Mutations of a minibinder against a cyanobacterial DUF952 protein

Target, a DUF952 domain-containing protein from Cyanophyceae: MIFHITTPETWETAQLINKYESTSLEKEGFIHCSTKSQVINIANTFYSDYEQLIVLEINPDKLLAEIKWESPVHPNPDLEYNINDTEKLPHVYGVINLDAVEKIIYLCKDNQGLFKTF

Starting binder, 78 residues: NKLSKEEKEFVKEMEKQGEELEKKEGKMSAKELADTLVRLKAILEKFKEKAGLGRKSMKLYRKVHKMAVKQLKKARKQ

Predicted starting complex, target first:
Amino acid sequence: MIFHITTPETWETAQLINKYESTSLEKEGFIHCSTKSQVINIANTFYSDYEQLIVLEINPDKLLAEIKWESPVHPNPDLEYNINDTEKLPHVYGVINLDAVEKIIYLCKDNQGLFKTF
Amino acid sequence: NKLSKEEKEFVKEMEKQGEELEKKEGKMSAKELADTLVRLKAILEKFKEKAGLGRKSMKLYRKVHKMAVKQLKKARKQ
């Protein structure tokens, strides 16, 4: 299973247009996904200004787009998160077909303003 | 109280989108409304990269998003 962090509004839009797309497709050519173990760190590092997030649990065997497991890409070179040359992350080279999304996980901040482990 | 230049531009752009949705209610196609939803997200992402957005600005975004969703659902039902 691979995981993608999004917002309630973005997910609602995807359901209405029957596909999930991201600005990263036009800018970078792929949608950023992660492993389960990286989700909370990514949420707290890059999405700390959101009150609620949605995590899509995606079955890679059901994706129509190509998946490449590649080294992490840093959109902000001054911001470091889990950099590990041996760790590859899943990049989805196209829209995410919604029938590949098997579970929706809601993340809310705790009393300390941090997203919890799920 | 004190909005950055970028956040003021975001608010102005969101208000513009909301006014267009109100003026054209019942006149926009499902495709135009779907394109509007994608554009609202692109506007949000652009301004969040440049500046933080406060709770009030995020509420405005959610309001305009809900307007477009409501109109899209209506357009598809008919």

Helices 2 and 3 of the binder face a largely polar, acidic site. Helix 3 runs along the target helix bearing E9, E12 and L16, while helix 2 reaches target T10, T23 and K27 and a loop carrying D49 and Y50. All structures are computed, and every binding outcome is inferred from them without measurement. Each candidate is compared with its parent, the best design up to that point.

1. K48H replaces a helix 2 lysine that forms a salt bridge with target D49 and rests against target Y50. The variant is predicted to bind far more avidly than the starting design and becomes the parent. H48 hydrogen-bonds to target D49 and the F46 backbone and lies against Y47 and Y50. The binder's L53 backbone also gains a hydrogen bond to target D49, and binder M58 meets target Y50. A compact polar ring probably fits this aromatic patch better than lysine, letting its neighbours approach.

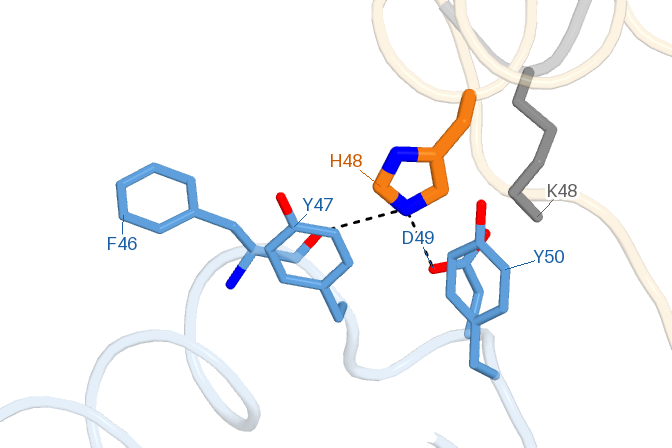
K48H, with the old side chain in gray, the new one in orange, and target F46, Y47, D49 and Y50 in blue. In every panel, a dashed line is a polar contact in that particular model; only those that persist from model to model count as bonds in the text.

2. H65F changes a helix 3 histidine that contacts target E9 and hydrogen-bonds to target E12. Checked in silico, it looks like a large downgrade, and H65 stays. The complex cannot be modelled reliably, so the new contacts are unknown. Phenylalanine keeps a ring but cannot hydrogen-bond, a plausible handicap between two glutamates.

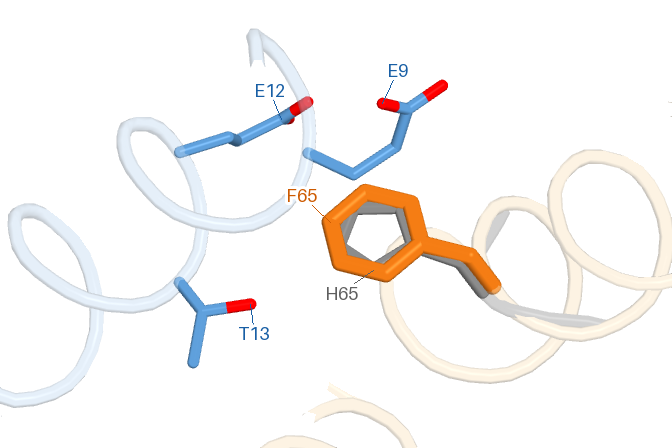
H65F beside target E9, E12 and T13.

3. R76M replaces the arginine near the end of helix 3 that hydrogen-bonds to the backbone of target L16. Predicted binding drops sharply, and the parent is kept. No dependable placement of the binder emerges. Methionine has no side-chain donor, so this end of the helix may lose its anchor.

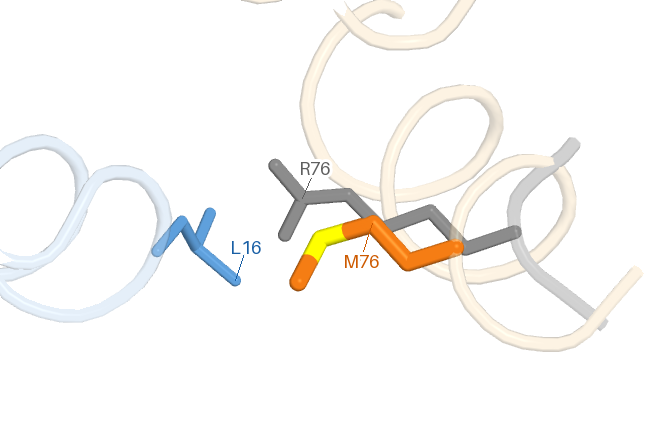
R76M with target L16.

4. Y61R puts arginine in place of a helix 3 tyrosine that lies against target E9. The variant is expected to bind far less avidly than the parent and is set aside. Its position on the target is uncertain. Although arginine could in principle pair with the glutamate, that attraction apparently cannot substitute for the broad face of the ring.

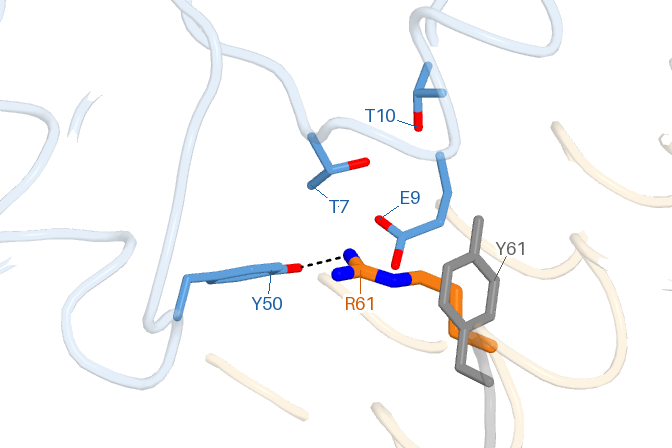
Y61R near target T7, E9, T10 and Y50.

5. L44K alters a helix 2 leucine that only grazes target Y50. In silico it looks like a wash, and the parent is unchanged. K44 hydrogen-bonds to target T10, a gain that may be offset by the cost of partly burying a charge.

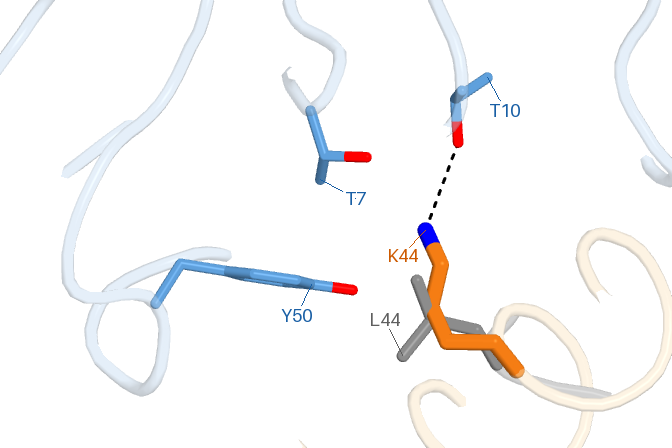
L44K with target T7, T10 and Y50.

6. R76L exchanges the arginine bonded to the target L16 backbone for leucine. Computed binding falls steeply, so R76 is retained. As with methionine, the bound arrangement is unresolved. Both results suggest that a polar link to the backbone matters more here than a hydrophobic partner for the target's leucine.

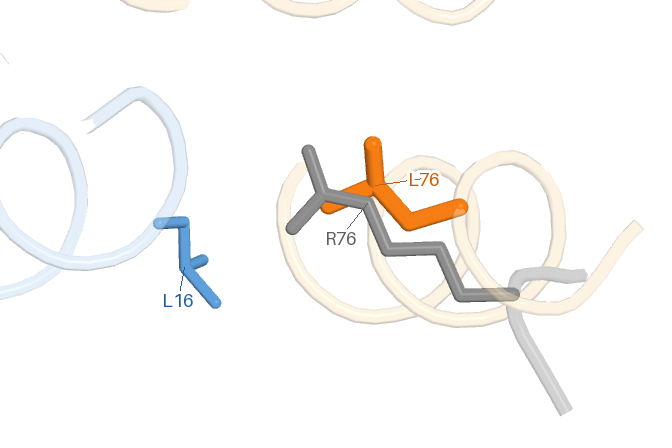
R76L with target L16.

7. V69A trims a helix 3 valine that sits against target E12 and L16. The variant is predicted to bind less avidly than the parent and is not carried forward. A69 hardly reaches either residue, although binder K73 gains a salt bridge with target E12 and a contact with L16. These additions seem insufficient to replace the close fit of valine's methyl groups.

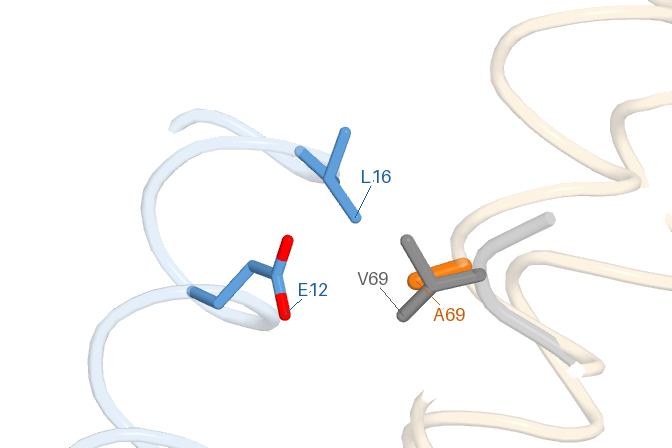
V69A beside target E12 and L16.

8. K41D reverses the charge of a helix 2 residue that touches target T10 and, in the parent, hydrogen-bonds to the target E21 backbone. By computation it looks like an upgrade, and K41D/K48H becomes the parent. D41 still touches target T10 and hydrogen-bonds to T13. Binder E45 gains a hydrogen bond and close contact with target S22, while binder H65 trades its bond to target E12 for one to the E9 backbone. A short acceptor probably suits the threonine hydroxyl, though the neighbouring adjustments may also contribute.

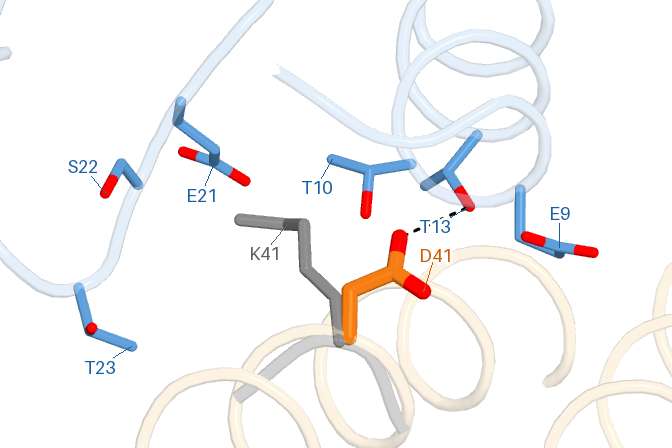
K41D among target E9, T10, T13, E21, S22 and T23.

9. R55M replaces a helix 3 arginine in marginal contact with target E51. Predicted binding stays put, as does the parent. M55 is just as loosely engaged with that glutamate, and binder R62 gains a salt bridge with target E9. Position 55 seems too peripheral in this parent for its charge to matter much.

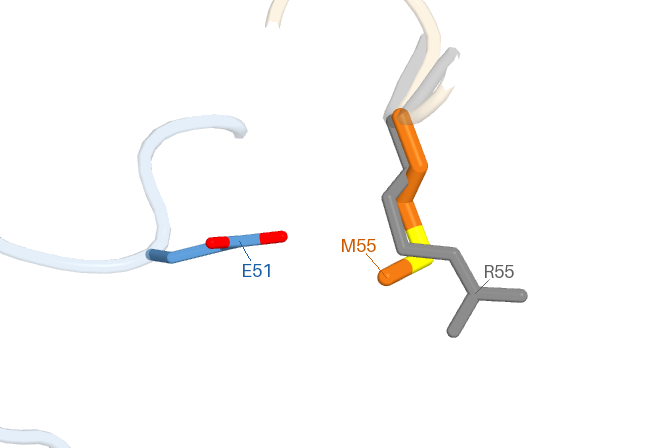
R55M with target E51.

10. L37G removes a helix 2 side chain that leans on target T13. The variant is expected to bind much less avidly than the parent, and L37 is kept. Glycine scarcely reaches the threonine. The loss of nonpolar contact is a likely cause, perhaps compounded by glycine's tendency to destabilize helices.

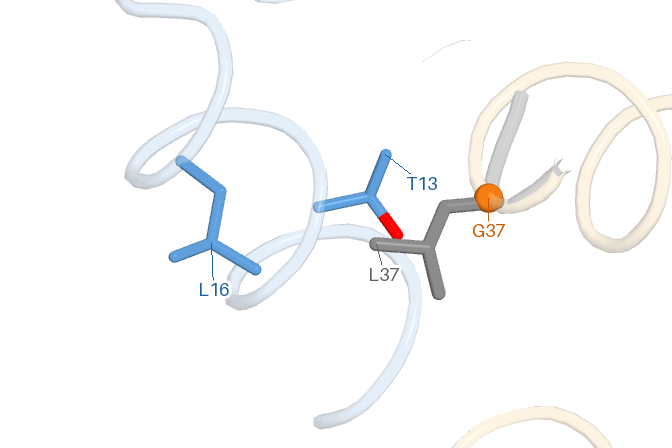
L37G near target T13 and L16.

11. H48R changes the histidine that now contacts target Y47 and Y50 and hydrogen-bonds to D49. Checked in silico, it looks like a downgrade, so H48 remains. R48 forms a salt bridge with target D49, lies against Y50, and hydrogen-bonds to Y50 and the F46 backbone. However, it misses target Y47, and binder D41 and E45 lose their packing against target T10 and S22, respectively. Since lysine also pairs with D49 yet trails histidine, shape appears to outweigh charge here.

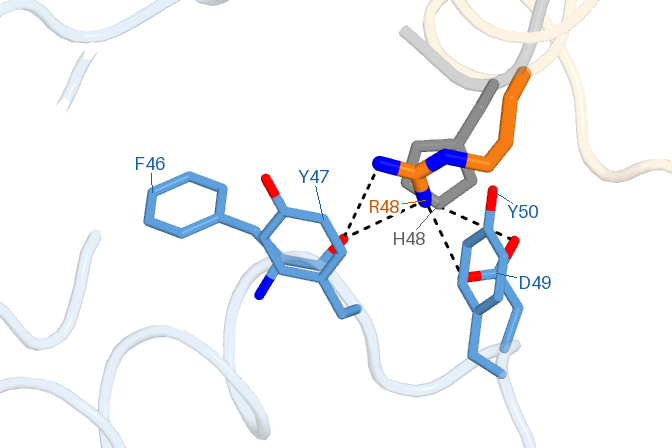
H48R with target F46, Y47, D49 and Y50.

12. R62M substitutes methionine for a helix 3 arginine resting on target E9. Modelled binding is about the same, and the mutation is not adopted. M62 rests on the same glutamate, which suggests that a long side chain serves with or without a charge.

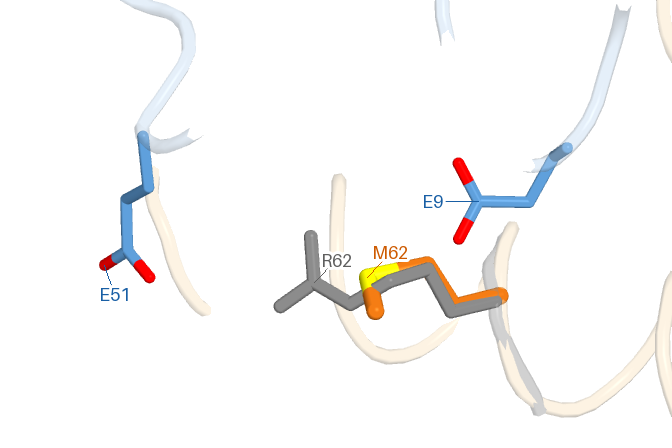
R62M near target E9 and E51.

13. Y61D turns the tyrosine lying against target E9 into aspartate. The variant is predicted to bind far less avidly than the parent, which is retained. D61 brings a negative charge close to that glutamate. Repulsion probably contributes, but arginine also fares badly, so loss of the aromatic ring is the simpler shared explanation.

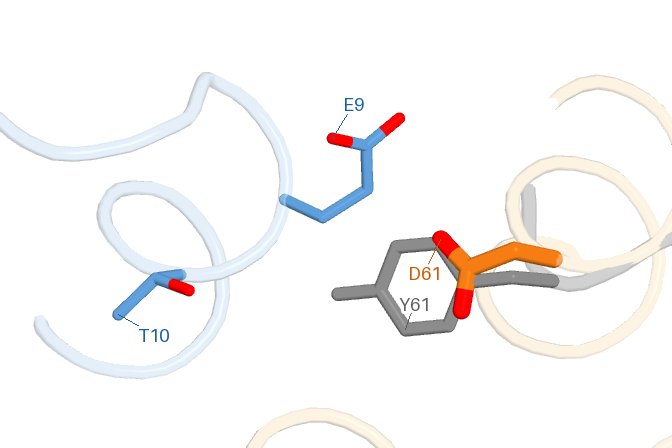
Y61D beside target E9 and T10.

14. H65N replaces a histidine that, in this parent, contacts target E9 and E12 and hydrogen-bonds to T13 and the E9 backbone. In silico it looks like a severe downgrade and is dropped. N65 retains only the contact with target E9. Binder D41 loses its bond to target T13, binder E45 its packing against target S22, and binder H48 gives up packing against target Y47 while gaining it against D49. Together with H65F, this suggests that the position needs both a ring and hydrogen-bonding groups.

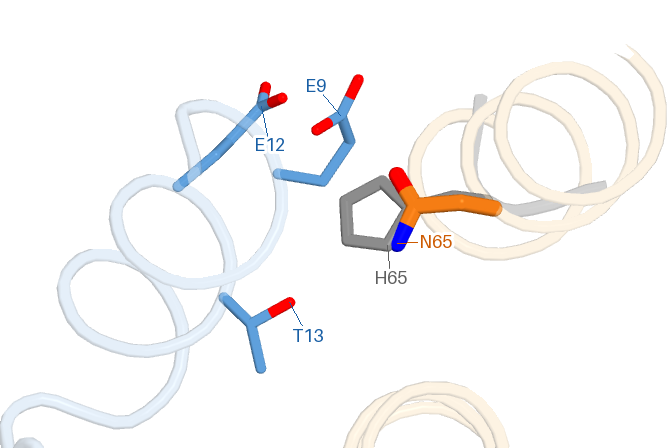
H65N with target E9, E12 and T13.

15. E45Y replaces a helix 2 glutamate that nestles against target S22 and T23, hydrogen-bonding to both and to the T23 backbone. Predicted binding goes down sharply, and E45 stays. Y45 instead contacts target T23 and S24 and hydrogen-bonds to E28. The bulky phenol presumably cannot reproduce the bonds that a carboxylate accepts from closely spaced donors.

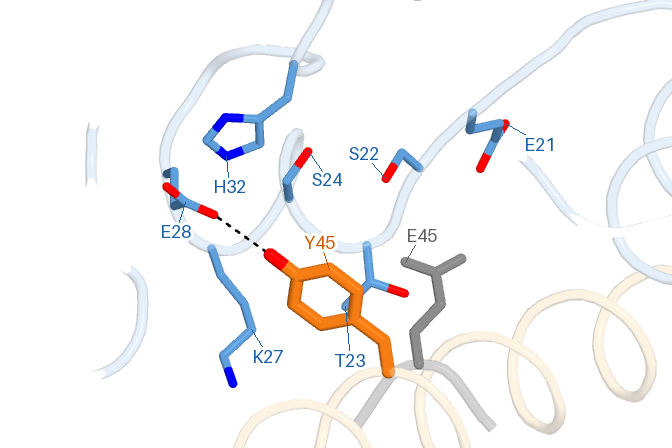
E45Y among target E21, S22, T23, S24, K27, E28 and H32.

16. L44Q puts glutamine in place of the leucine that brushes target Y50. By computation it looks like an upgrade, and the mutation is carried forward. Q44 both lies against target Y50 and hydrogen-bonds to it. Binder K46 now meets target T23, and binder H48 presses against target D49, while binder D41 and E45 lose their contacts with target T10 and S22, respectively. Lysine's bond to target T10 brings no predicted gain, so the benefit probably comes from a neutral amide engaging the tyrosine.

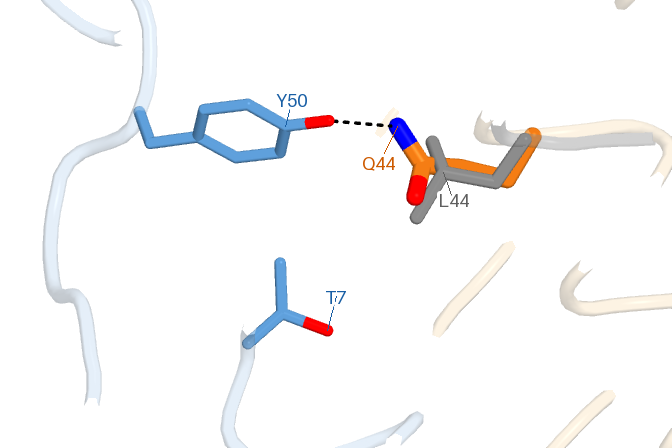
L44Q with target T7 and Y50.

The best design of the series is K41D/L44Q/K48H. Its interface is modelled with confidence, and it is predicted to bind far better than the starting design.

Final binder: NKLSKEEKEFVKEMEKQGEELEKKEGKMSAKELADTLVRLDAIQEKFHEKAGLGRKSMKLYRKVHKMAVKQLKKARKQ

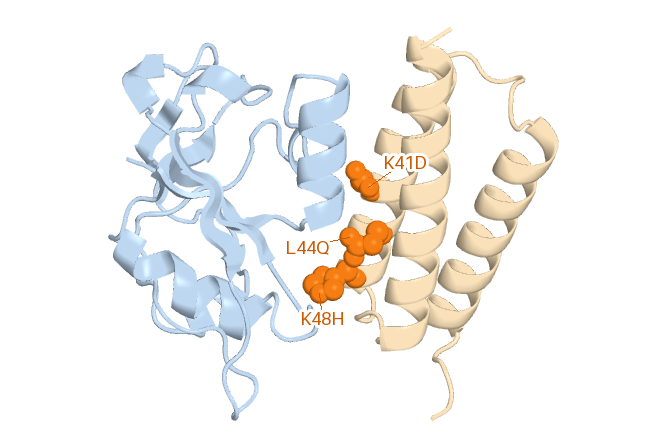
The final complex, with the target in pale blue, the binder in pale orange, and the side chains introduced by K41D/L44Q/K48H as orange spheres.

On binder helix 2, the predictions favor side chains that combine a close fit with hydrogen bonding. Histidine at 48 engages target D49 and Y50, and glutamine at 44 engages the same tyrosine, with support at this loop from binder M58 and the L53 backbone. Aspartate at 41 and leucine at 37 meet target T13. Glutamate at 45 bonds to target T23, and binder E49, which is not varied, pairs with target K27.

On binder helix 3, they favor tyrosine at 61 against target E9, histidine at 65 among target E9, E12 and T13, and valine at 69 against target E12 and L16. Arginine at 76 holds the backbone of target L16, a residue also contacted by the unvaried binder L72. Binder positions 55 and 62 each tolerate methionine in place of arginine.

The predictions argue against shrinking the nonpolar side chains at binder positions 37 and 69, placing hydrophobic residues at 76, putting a bulky ring at 45, introducing either charge at 61, or giving up the ring or the polarity at 65. Although the site is acidic, they also disfavor lysine at 41 and long cationic side chains at 48, where shorter residues with well-placed hydrogen bonds are expected to bind better.